The target is a Pseudoalteromonas protein containing a GreA/GreB transcription elongation factor C-terminal domain. Its site combines an N-terminal helix with a neighbouring strand and loop, and the binder is a nanobody. All structures and binding effects here are computed, not measured.

Target sequence: MIKTIFIEYLKFALEQKLIEATAAANSARADATHEQSAAETQYDSLSIEYGYLAEGQSERVDAMYLAKQQIFNQVSNPVSNTITYNALVAIDDEQGDRHWFYFAPSEGGLKIQYKETPVLVITFDAPLAKRLQGLTIDDDISFLFNGQEQTLTVSQIL

Starting nanobody: QVQLVESGGGVVQPGRSLRLSCAASGSTSSIDIMGWYRQAPGKQRELVASIDIKTGVTNYADSVKGRFTISRDNSKNTMYLQMNSLKPEDTAVYYCYAPDPGSSSLDDDDAKIYWGQGTQVTVSS

The two are predicted to dock like this:
């Protein structure tokens, strides 16, 4: 996993999401089905404001544009030894599986495909992200993950 | 390894057009995204346009939407940037780029962002 390459994939995905939101706003009956699916993720309860951004399709496009700008500005932040904004983090579970997260101020639930490896954009509003905030490599937490209480270990911070 | 060679830069008057080319050579099978960055004097390098070379999906910076078109020749390993209605603020060195995550997600030894040498575009009256 190379962060500078991941960032190019992230930028591409954010632009595509804005294009999709704009196209939906231009349709008379923009259907937010994909955004409902994103909001159903366990880690992003705030990615959907209770349906009324769907009334304001122009407001949704404006919000997505702002979110894109915030993330684009964040990617120039210095790399930290701790889990904070702009961190690209590997979390290992008890089964030895590795899960990748990118910590951002917005767009929680967005999935970025890095070859065969999915990376989940997560905000510090998500329960898992709150537990991970400020941790360093080799720190661990107990968390209900994939339906089971597990020890999760921070294995990489990029 | 991949090599990227840009061409097509020059000096033009405002409102005119240029077409940039980026010829790619080498092993490109793991590259999904190619595009153009530009750097104006005293400024940071900024994304101009990108394309997913497998799906043909394109992205553009707000400052160039409706004026610039990125495309790829399917029969050649060449990407283009058609730049119409050029403005003085488009003056920059233009760089072709390709982020290559390599052949395996488990091994980063061949992962690299490839950059061209850059081509100067100058728009002045």
């Amino acid at each position: 996993m190379i962060k500078t390459i991941f960032i190019e994939y992230l930028k591409f995905a954010l632009e595509q999401k804005l294009i999709e939101a704009t196209a939906a706003a231009n349709s008379a009956r923009a259907d937010a089905t994909h955004e409902q699916s994103a909001a159903e993720t366990q880690y992003d309860s705030l990615s959907i404001e209770y349906g009324y951004l769907a009334e304001g399709q122009s407001e949704r496009v404006d919000a997505m544009y702002l979110a894109k700008q915030q993330i684009f500005n964040q990617v120039s932040n210095p790399v930290s030894n701790t889990i904070t904004y702009n961190a690209l983090v590997a979390i290992d579970d008890e089964q030895g599986d590795r899960h990748w997260f990118y910590f951002a101020p917005s767009e929680g639930g967005l999935k970025i495909q890095y070859k065969e490896t999915p990376v989940l954009v997560i905000t510090f509003d998500a329960p898992l992200a709150k537990r991970l905030q400020g941790l360093t490599i080799d720190d661990d937490i107990s968390f209900l993950f994939n339906g089971q209480e597990q020890t999760l270990t921070v294995s990489q911070i990029l | 390894q991949v090599q990227l060679v840009e061409s097509g830069g020059g000096v033009v008057q405002p409102g005119r057009s240029l077409r940039l080319s980026c010829a790619a050579s080498g092993s490109t099978s793991s590259i999904d995204i190619m595009g153009w960055y530009r750097q104006a004097p005293g400024k940071q390098r900024e994304l101009v346009a990108s394309i997913d070379i497998k799906t043909g999906v394109t992205n553009y910076a707000d400052s160039v939407k409706g004026r610039f078109t990125i495309s790829r020749d399917n029969s050649k390993n060449t990407m283009y940037l058609q730049m119409n209605s050029l403005k003085p603020e488009d003056t920059a060195v233009y760089y072709c780029y390709a982020p290559d995550p390599g052949s395996s997600s488990l091994d980063d030894d061949d992962a690299k962002i490839y950059w061209g040498q850059g081509t100067q575009v100058t728009v002045s009256s």

Numbering runs sequentially along each chain, without an antibody scheme. Initially, the binder's CDR1 and CDR2 loops cover target Tyr9 and Phe12, its Tyr37 and Tyr97 hydrogen-bond to target Glu8, and CDR3 reaches target Met1 and Lys115. Each mutant alters the incumbent, the best binder so far.

## Mutant 1

Would isoleucine in place of Asp52, glutamate in place of Val57 and glycine in place of Ser105 hurt binding? Yes, they are predicted to hurt. Ile52 and Glu57 still touch target Phe12, but position 57 loses target Gln16, and Gly105 gives up serine's faint contacts. Charged glutamate may suit this helix face less well than valine.

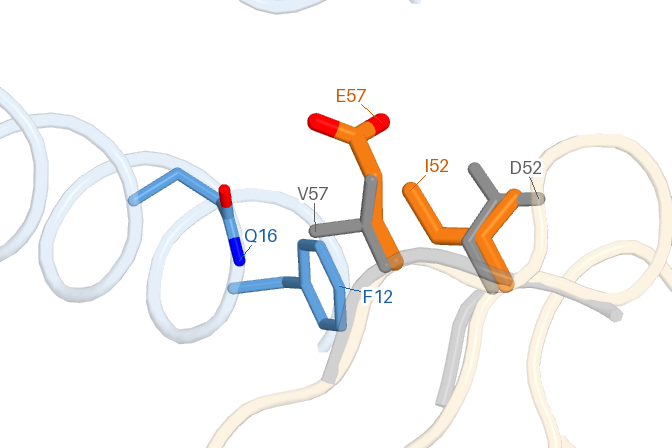
Replacements Glu57 and Ile52 (orange) and the old side chains (gray) beside target Phe12 and Gln16 (blue). Throughout, dashed lines are the polar contacts of just the one model drawn; the text goes by what most predictions agree on, which may be fewer bonds.

## Mutant 2

How would you describe the impact of asparagine in place of Ile33, histidine in place of Asn59 and aspartate in place of Gly102? Strongly negative, most likely. No reliable pose emerges. Possible costs include Ile33's hydrophobic contact with target Tyr9 and Phe12, and Asn59's hydrogen bonds to the helix.

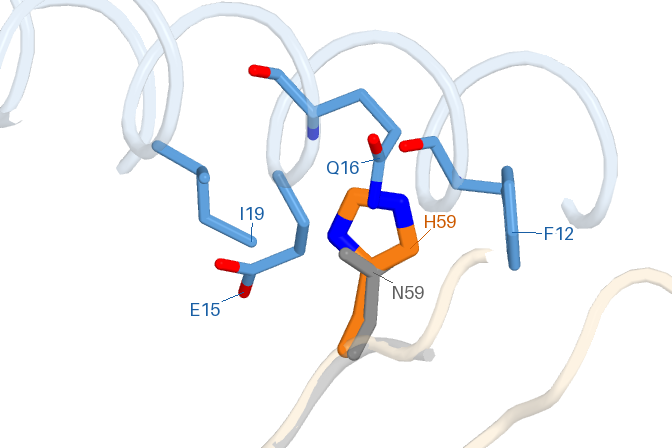
Replacement His59, overlaid on the earlier pose, near target Phe12, Glu15 and Gln16.

## Mutant 3

Would asparagine in place of Asp52, threonine in place of Val57 and glycine in place of Asp100 make binding worse or better? Much worse, by prediction. Thr57 gains a hydrogen bond to target Gln16, but the binder shifts, and its Tyr37 loses hydrogen bonds to target Glu8 and Lys11. Glycine may also loosen CDR3.

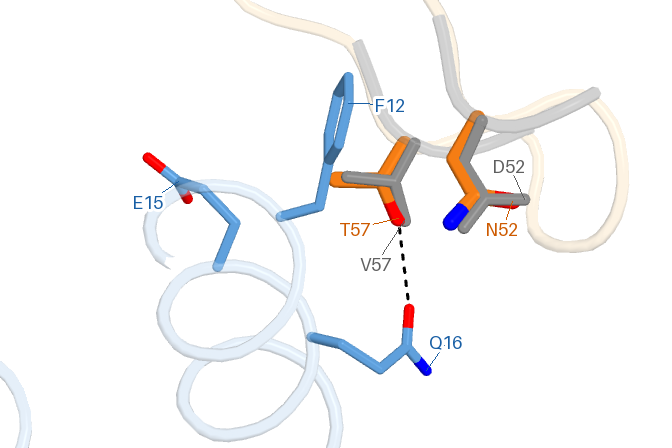
Replacements Thr57 and Asn52 near target Phe12 and Gln16, with the old binder overlaid.

## Mutant 4

Would leucine in place of Asp52, isoleucine in place of Pro99 and proline in place of Asp108 improve on the incumbent? No, the predicted change is lateral, and the incumbent stays. Leu52 keeps target Phe12, position 99 moves from target Glu8 to Ile5, and Pro108 loses the hydrogen bond to target Met1. Binder Ser50 replaces Tyr37 in bonding to target Glu8, so gains and losses may cancel.

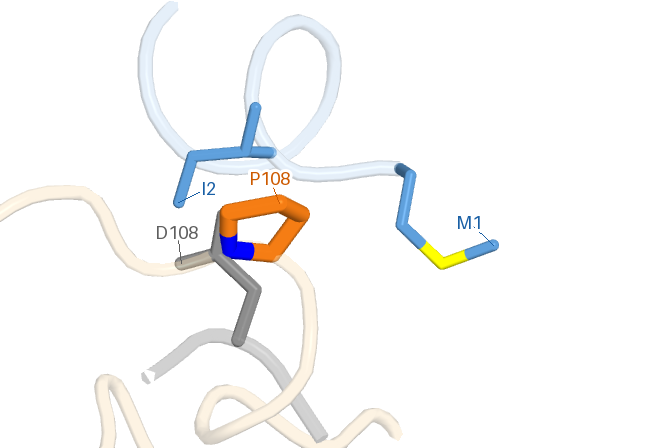
Replacement Pro108 beside target Met1 and Ile2.

## Mutant 5

Can you characterise the effect of isoleucine in place of Val57, leucine in place of Asp100 and tryptophan in place of Gly102? Unfavourable: predicted binding suffers. Ile57 adds target Glu15 and Ile19, while Trp102 lies against target Lys115 without glycine's backbone hydrogen bond. The shifted binder also loses hydrogen bonds from its Tyr37 and Thr58, perhaps outweighing the extra packing.

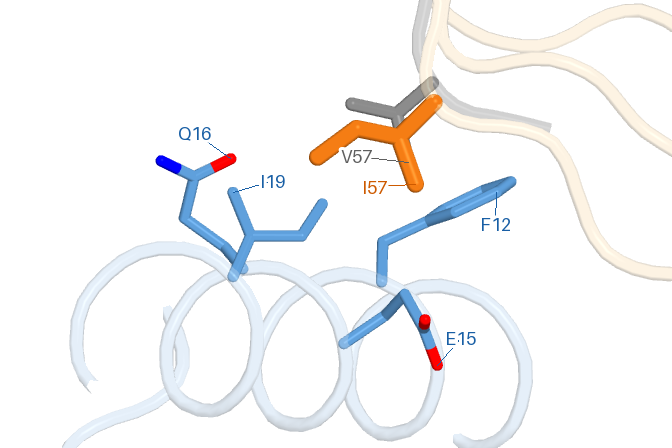
Replacement Ile57 near target Phe12, Glu15 and Ile19, with the old binder overlaid.

## Mutant 6

Would lysine in place of Pro99, isoleucine in place of Asp108 and tyrosine in place of Ala111 hurt binding? Yes, badly, according to the prediction. The pose is uncertain, but isoleucine cannot reproduce aspartate's hydrogen bond to target Met1's backbone, and removing proline may relax CDR3.

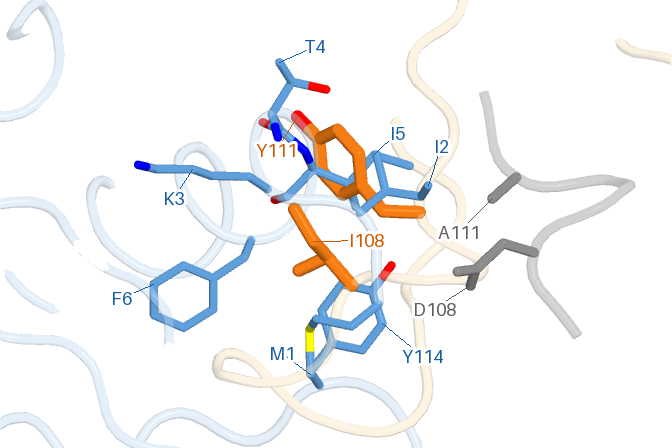
Replacements Ile108 and Tyr111, overlaid on the earlier pose, near target Met1, Ile2 and Ile5.

## Mutant 7

What impact would you expect from valine in place of Gly102, serine in place of Asp108 and proline in place of Lys112? Very negative, most likely. There is no dependable structure to explain it. Valine and proline restrict the backbone, possibly disturbing the loop that reaches target Lys115 and Met1.

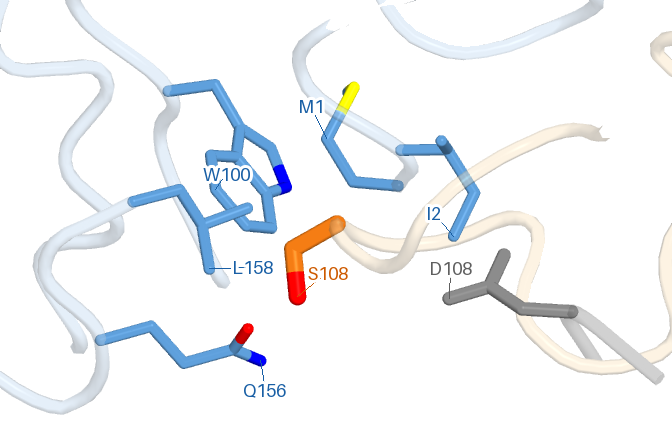
Replacement Ser108, overlaid on the earlier pose, near target Met1 and Ile2.

## Mutant 8

Hypothetically, would phenylalanine in place of Tyr97, leucine in place of Pro101 and tyrosine in place of Ile113 make binding worse or better? Far worse, as computed, with no trustworthy pose. Phenylalanine lacks the hydroxyl that bonds to target Glu8, and leucine may spoil proline's fit against target Ile5, Tyr114 and Lys115.

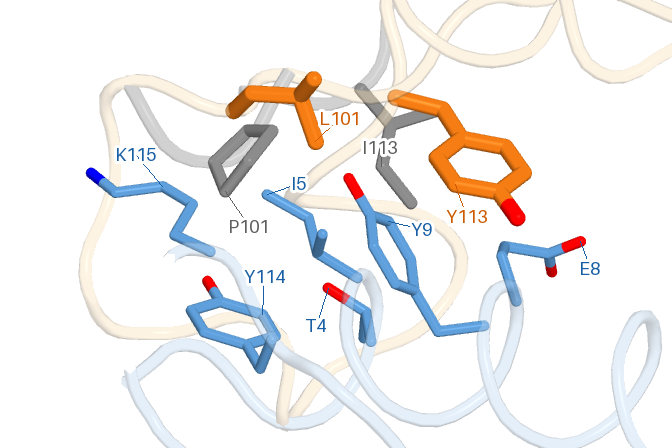
Replacements Leu101 and Tyr113, overlaid on the earlier pose, near target Thr4, Ile5 and Tyr114.

## Mutant 9

Would tryptophan in place of Ile33, alanine in place of Ile51 and arginine in place of Tyr97 improve on the incumbent? No, a large setback is predicted. The binder cannot be placed reliably. Tryptophan may be too bulky where isoleucine meets target Tyr9 and Phe12, though its effect is not isolated.

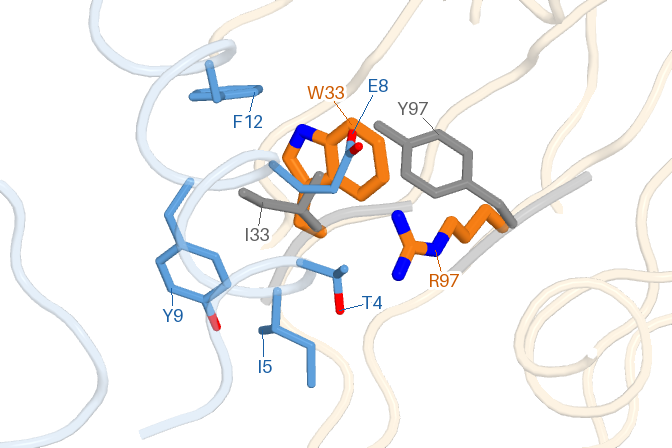
Replacements Trp33 and Arg97, overlaid on the earlier pose, near target Glu8, Tyr9 and Phe12.

## Mutant 10

How would you characterise alanine in place of Ile51, tyrosine in place of Asp52 and arginine in place of Tyr97? Favourable: predicted binding improves, and all three carry forward. Tyr52 touches target Tyr9 as well as Phe12, Arg97 turns a hydrogen bond with target Glu8 into a salt bridge, and position 51 stays peripheral. The pose shifts, bringing binder Val57 against target Glu15 and Ile19 but breaking binder Tyr37's hydrogen bonds. Aromatic packing and charge pairing plausibly help, although Mutant 9 shows that Ala51 and Arg97 guarantee nothing.

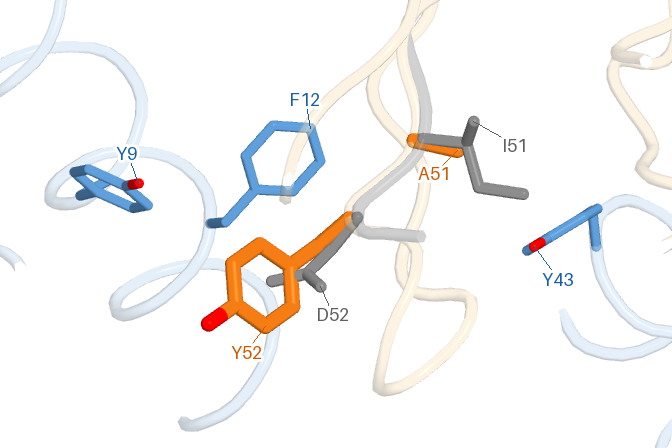
Replacements Tyr52 and Ala51 near target Tyr9 and Phe12, with the old binder overlaid.

## Mutant 11

Would phenylalanine in place of Pro101, asparagine in place of Ser104 and isoleucine in place of Leu106 hurt binding? Yes, they are expected to hurt greatly. Phe101 adds target Ile5 but loses a backbone hydrogen bond to target Tyr114. In the incumbent, Ser104 bonds to target Glu116 and Thr117, and Leu106 nestles against target Ile2, Trp100 and Tyr114. Both replacements disengage, which probably contributes.

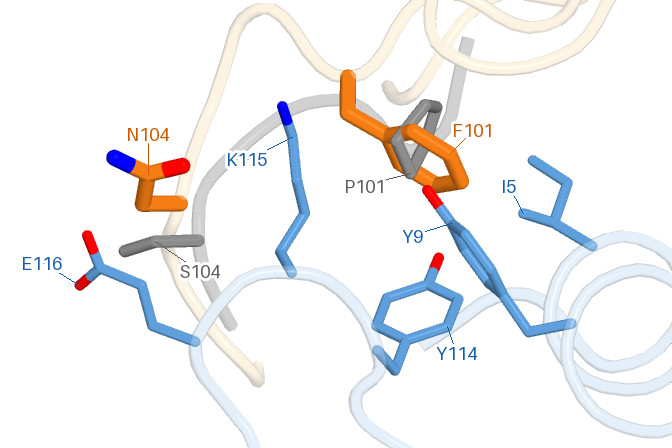
Replacements Phe101 and Asn104 with target Tyr114, Lys115 and Glu116.

## Mutant 12

How would you describe the impact of aspartate in place of Tyr52, tyrosine in place of Arg97 and glycine in place of Ser103? Negative, most likely. The reversions remove position 52's contact with target Tyr9 and the salt bridge to target Glu8, while Ser103 has little contact to lose. This supports Tyr52 and Arg97 as a pair without separating them.

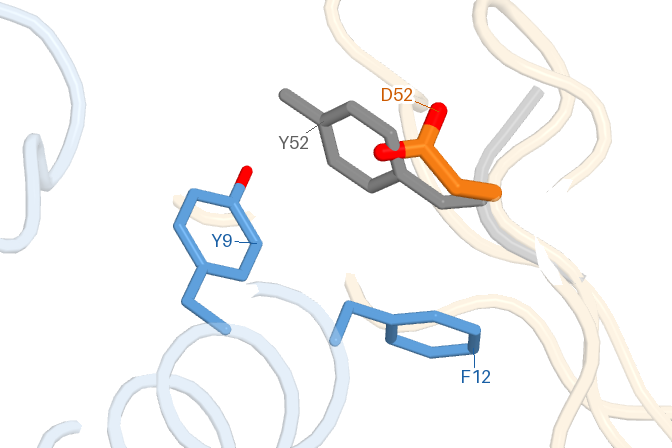
Replacement Asp52 with target Tyr9 and Phe12.

## Mutant 13

Would methionine in place of Val57, lysine in place of Arg97 and tryptophan in place of Pro101 make binding worse or better? Much worse, by prediction, and the pose is unresolved. Lysine keeps the charge but may pair differently with target Glu8, while tryptophan may crowd target Tyr9 and Tyr114.

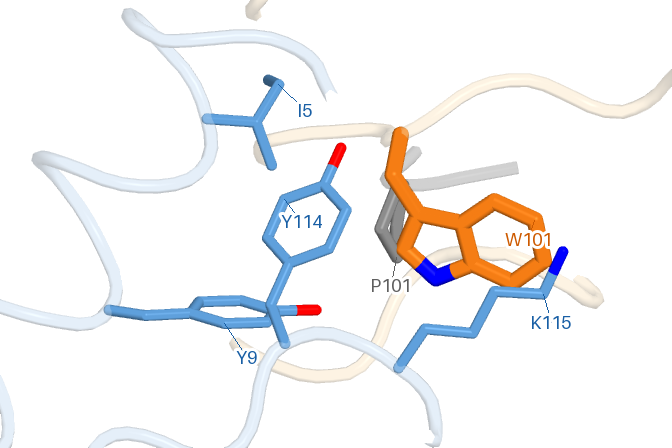
Replacement Trp101 with target Ile5, Tyr9, Tyr114 and Lys115.

## Mutant 14

Would aspartate in place of Ser50, methionine in place of Asn59 and tyrosine in place of Leu106 improve on the incumbent? Yes, an improvement is predicted, and all three are kept. Where Asn59 only grazes the surface, flexible, nonpolar Met59 settles against target Lys11, Phe12, Glu15 and Phe72. Asp50 touches target Phe12 but approaches the target's like-charged Glu8. Tyr106 largely withdraws as the pose shifts, and binder Ser105 gains a backbone hydrogen bond with target Met1. The new contacts presumably outweigh the costs.

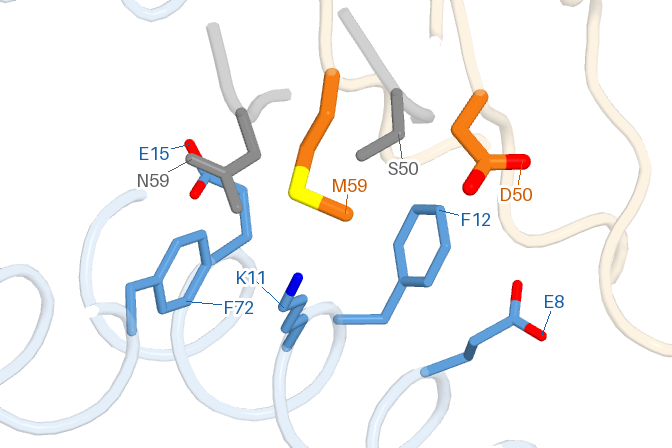
Replacements Met59 and Asp50 with target Glu8, Lys11, Phe12 and Phe72.

## Mutant 15

Can you characterise the effect of glycine in place of both Ile33 and Pro101, with glutamine in place of Asp108? Very unfavourable: modelled binding suffers greatly, and no convincing pose remains. The glycines remove side chains covering target Ile5, Tyr9 and Phe12, probably sacrificing both packing and rigidity.

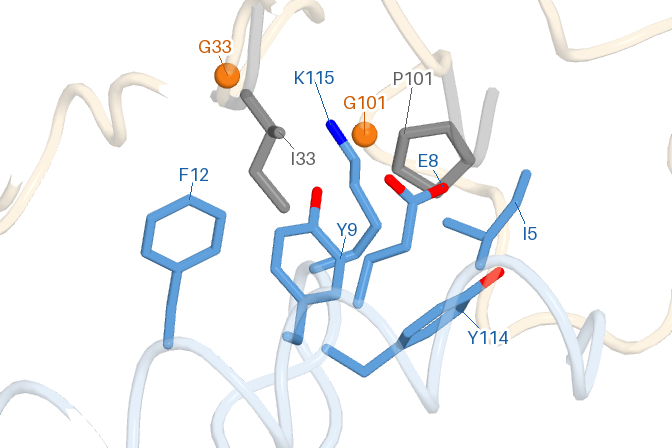
Replacements Gly101 and Gly33, overlaid on the earlier pose, near target Ile5, Tyr9 and Phe12.

## What the target wants

Mutant 14 is the best predicted binder overall, differing from the start by Asp50, Ala51, Tyr52, Met59, Arg97 and Tyr106.

Final sequence: QVQLVESGGGVVQPGRSLRLSCAASGSTSSIDIMGWYRQAPGKQRELVADAYIKTGVTMYADSVKGRFTISRDNSKNTMYLQMNSLKPEDTAVYYCRAPDPGSSSYDDDDAKIYWGQGTQVTVSS

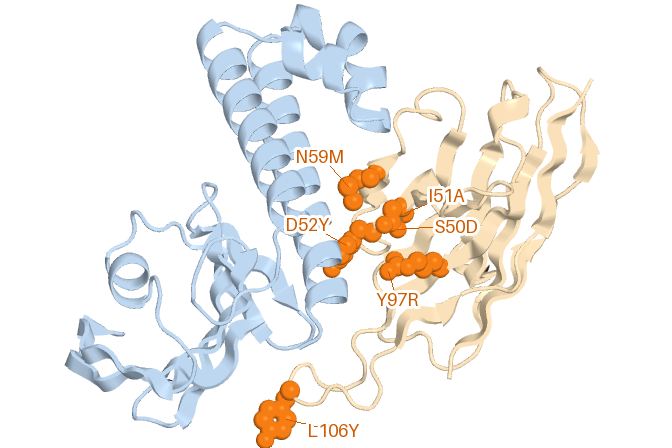
The final complex, with the target pale blue, the binder pale orange and the changed side chains as orange spheres.

The predictions favour covering the target's helix around Tyr9 and Phe12 with compact hydrophobic side chains at binder positions 33 and 57, an aromatic ring at 52 and methionine at 59. They also favour binder Arg97 opposite target Glu8. In CDR3, they support keeping Pro101 against target Ile5 and Tyr114, Gly102 bonded to target Lys115, and Ser105 and Asp108 bonded to target Met1.

Because replacements come in groups, these preferences are inferences. On that evidence, avoid much larger, smaller or more polar residues at binder position 33, charge at 57, replacing Pro101, and adding a side chain at 102.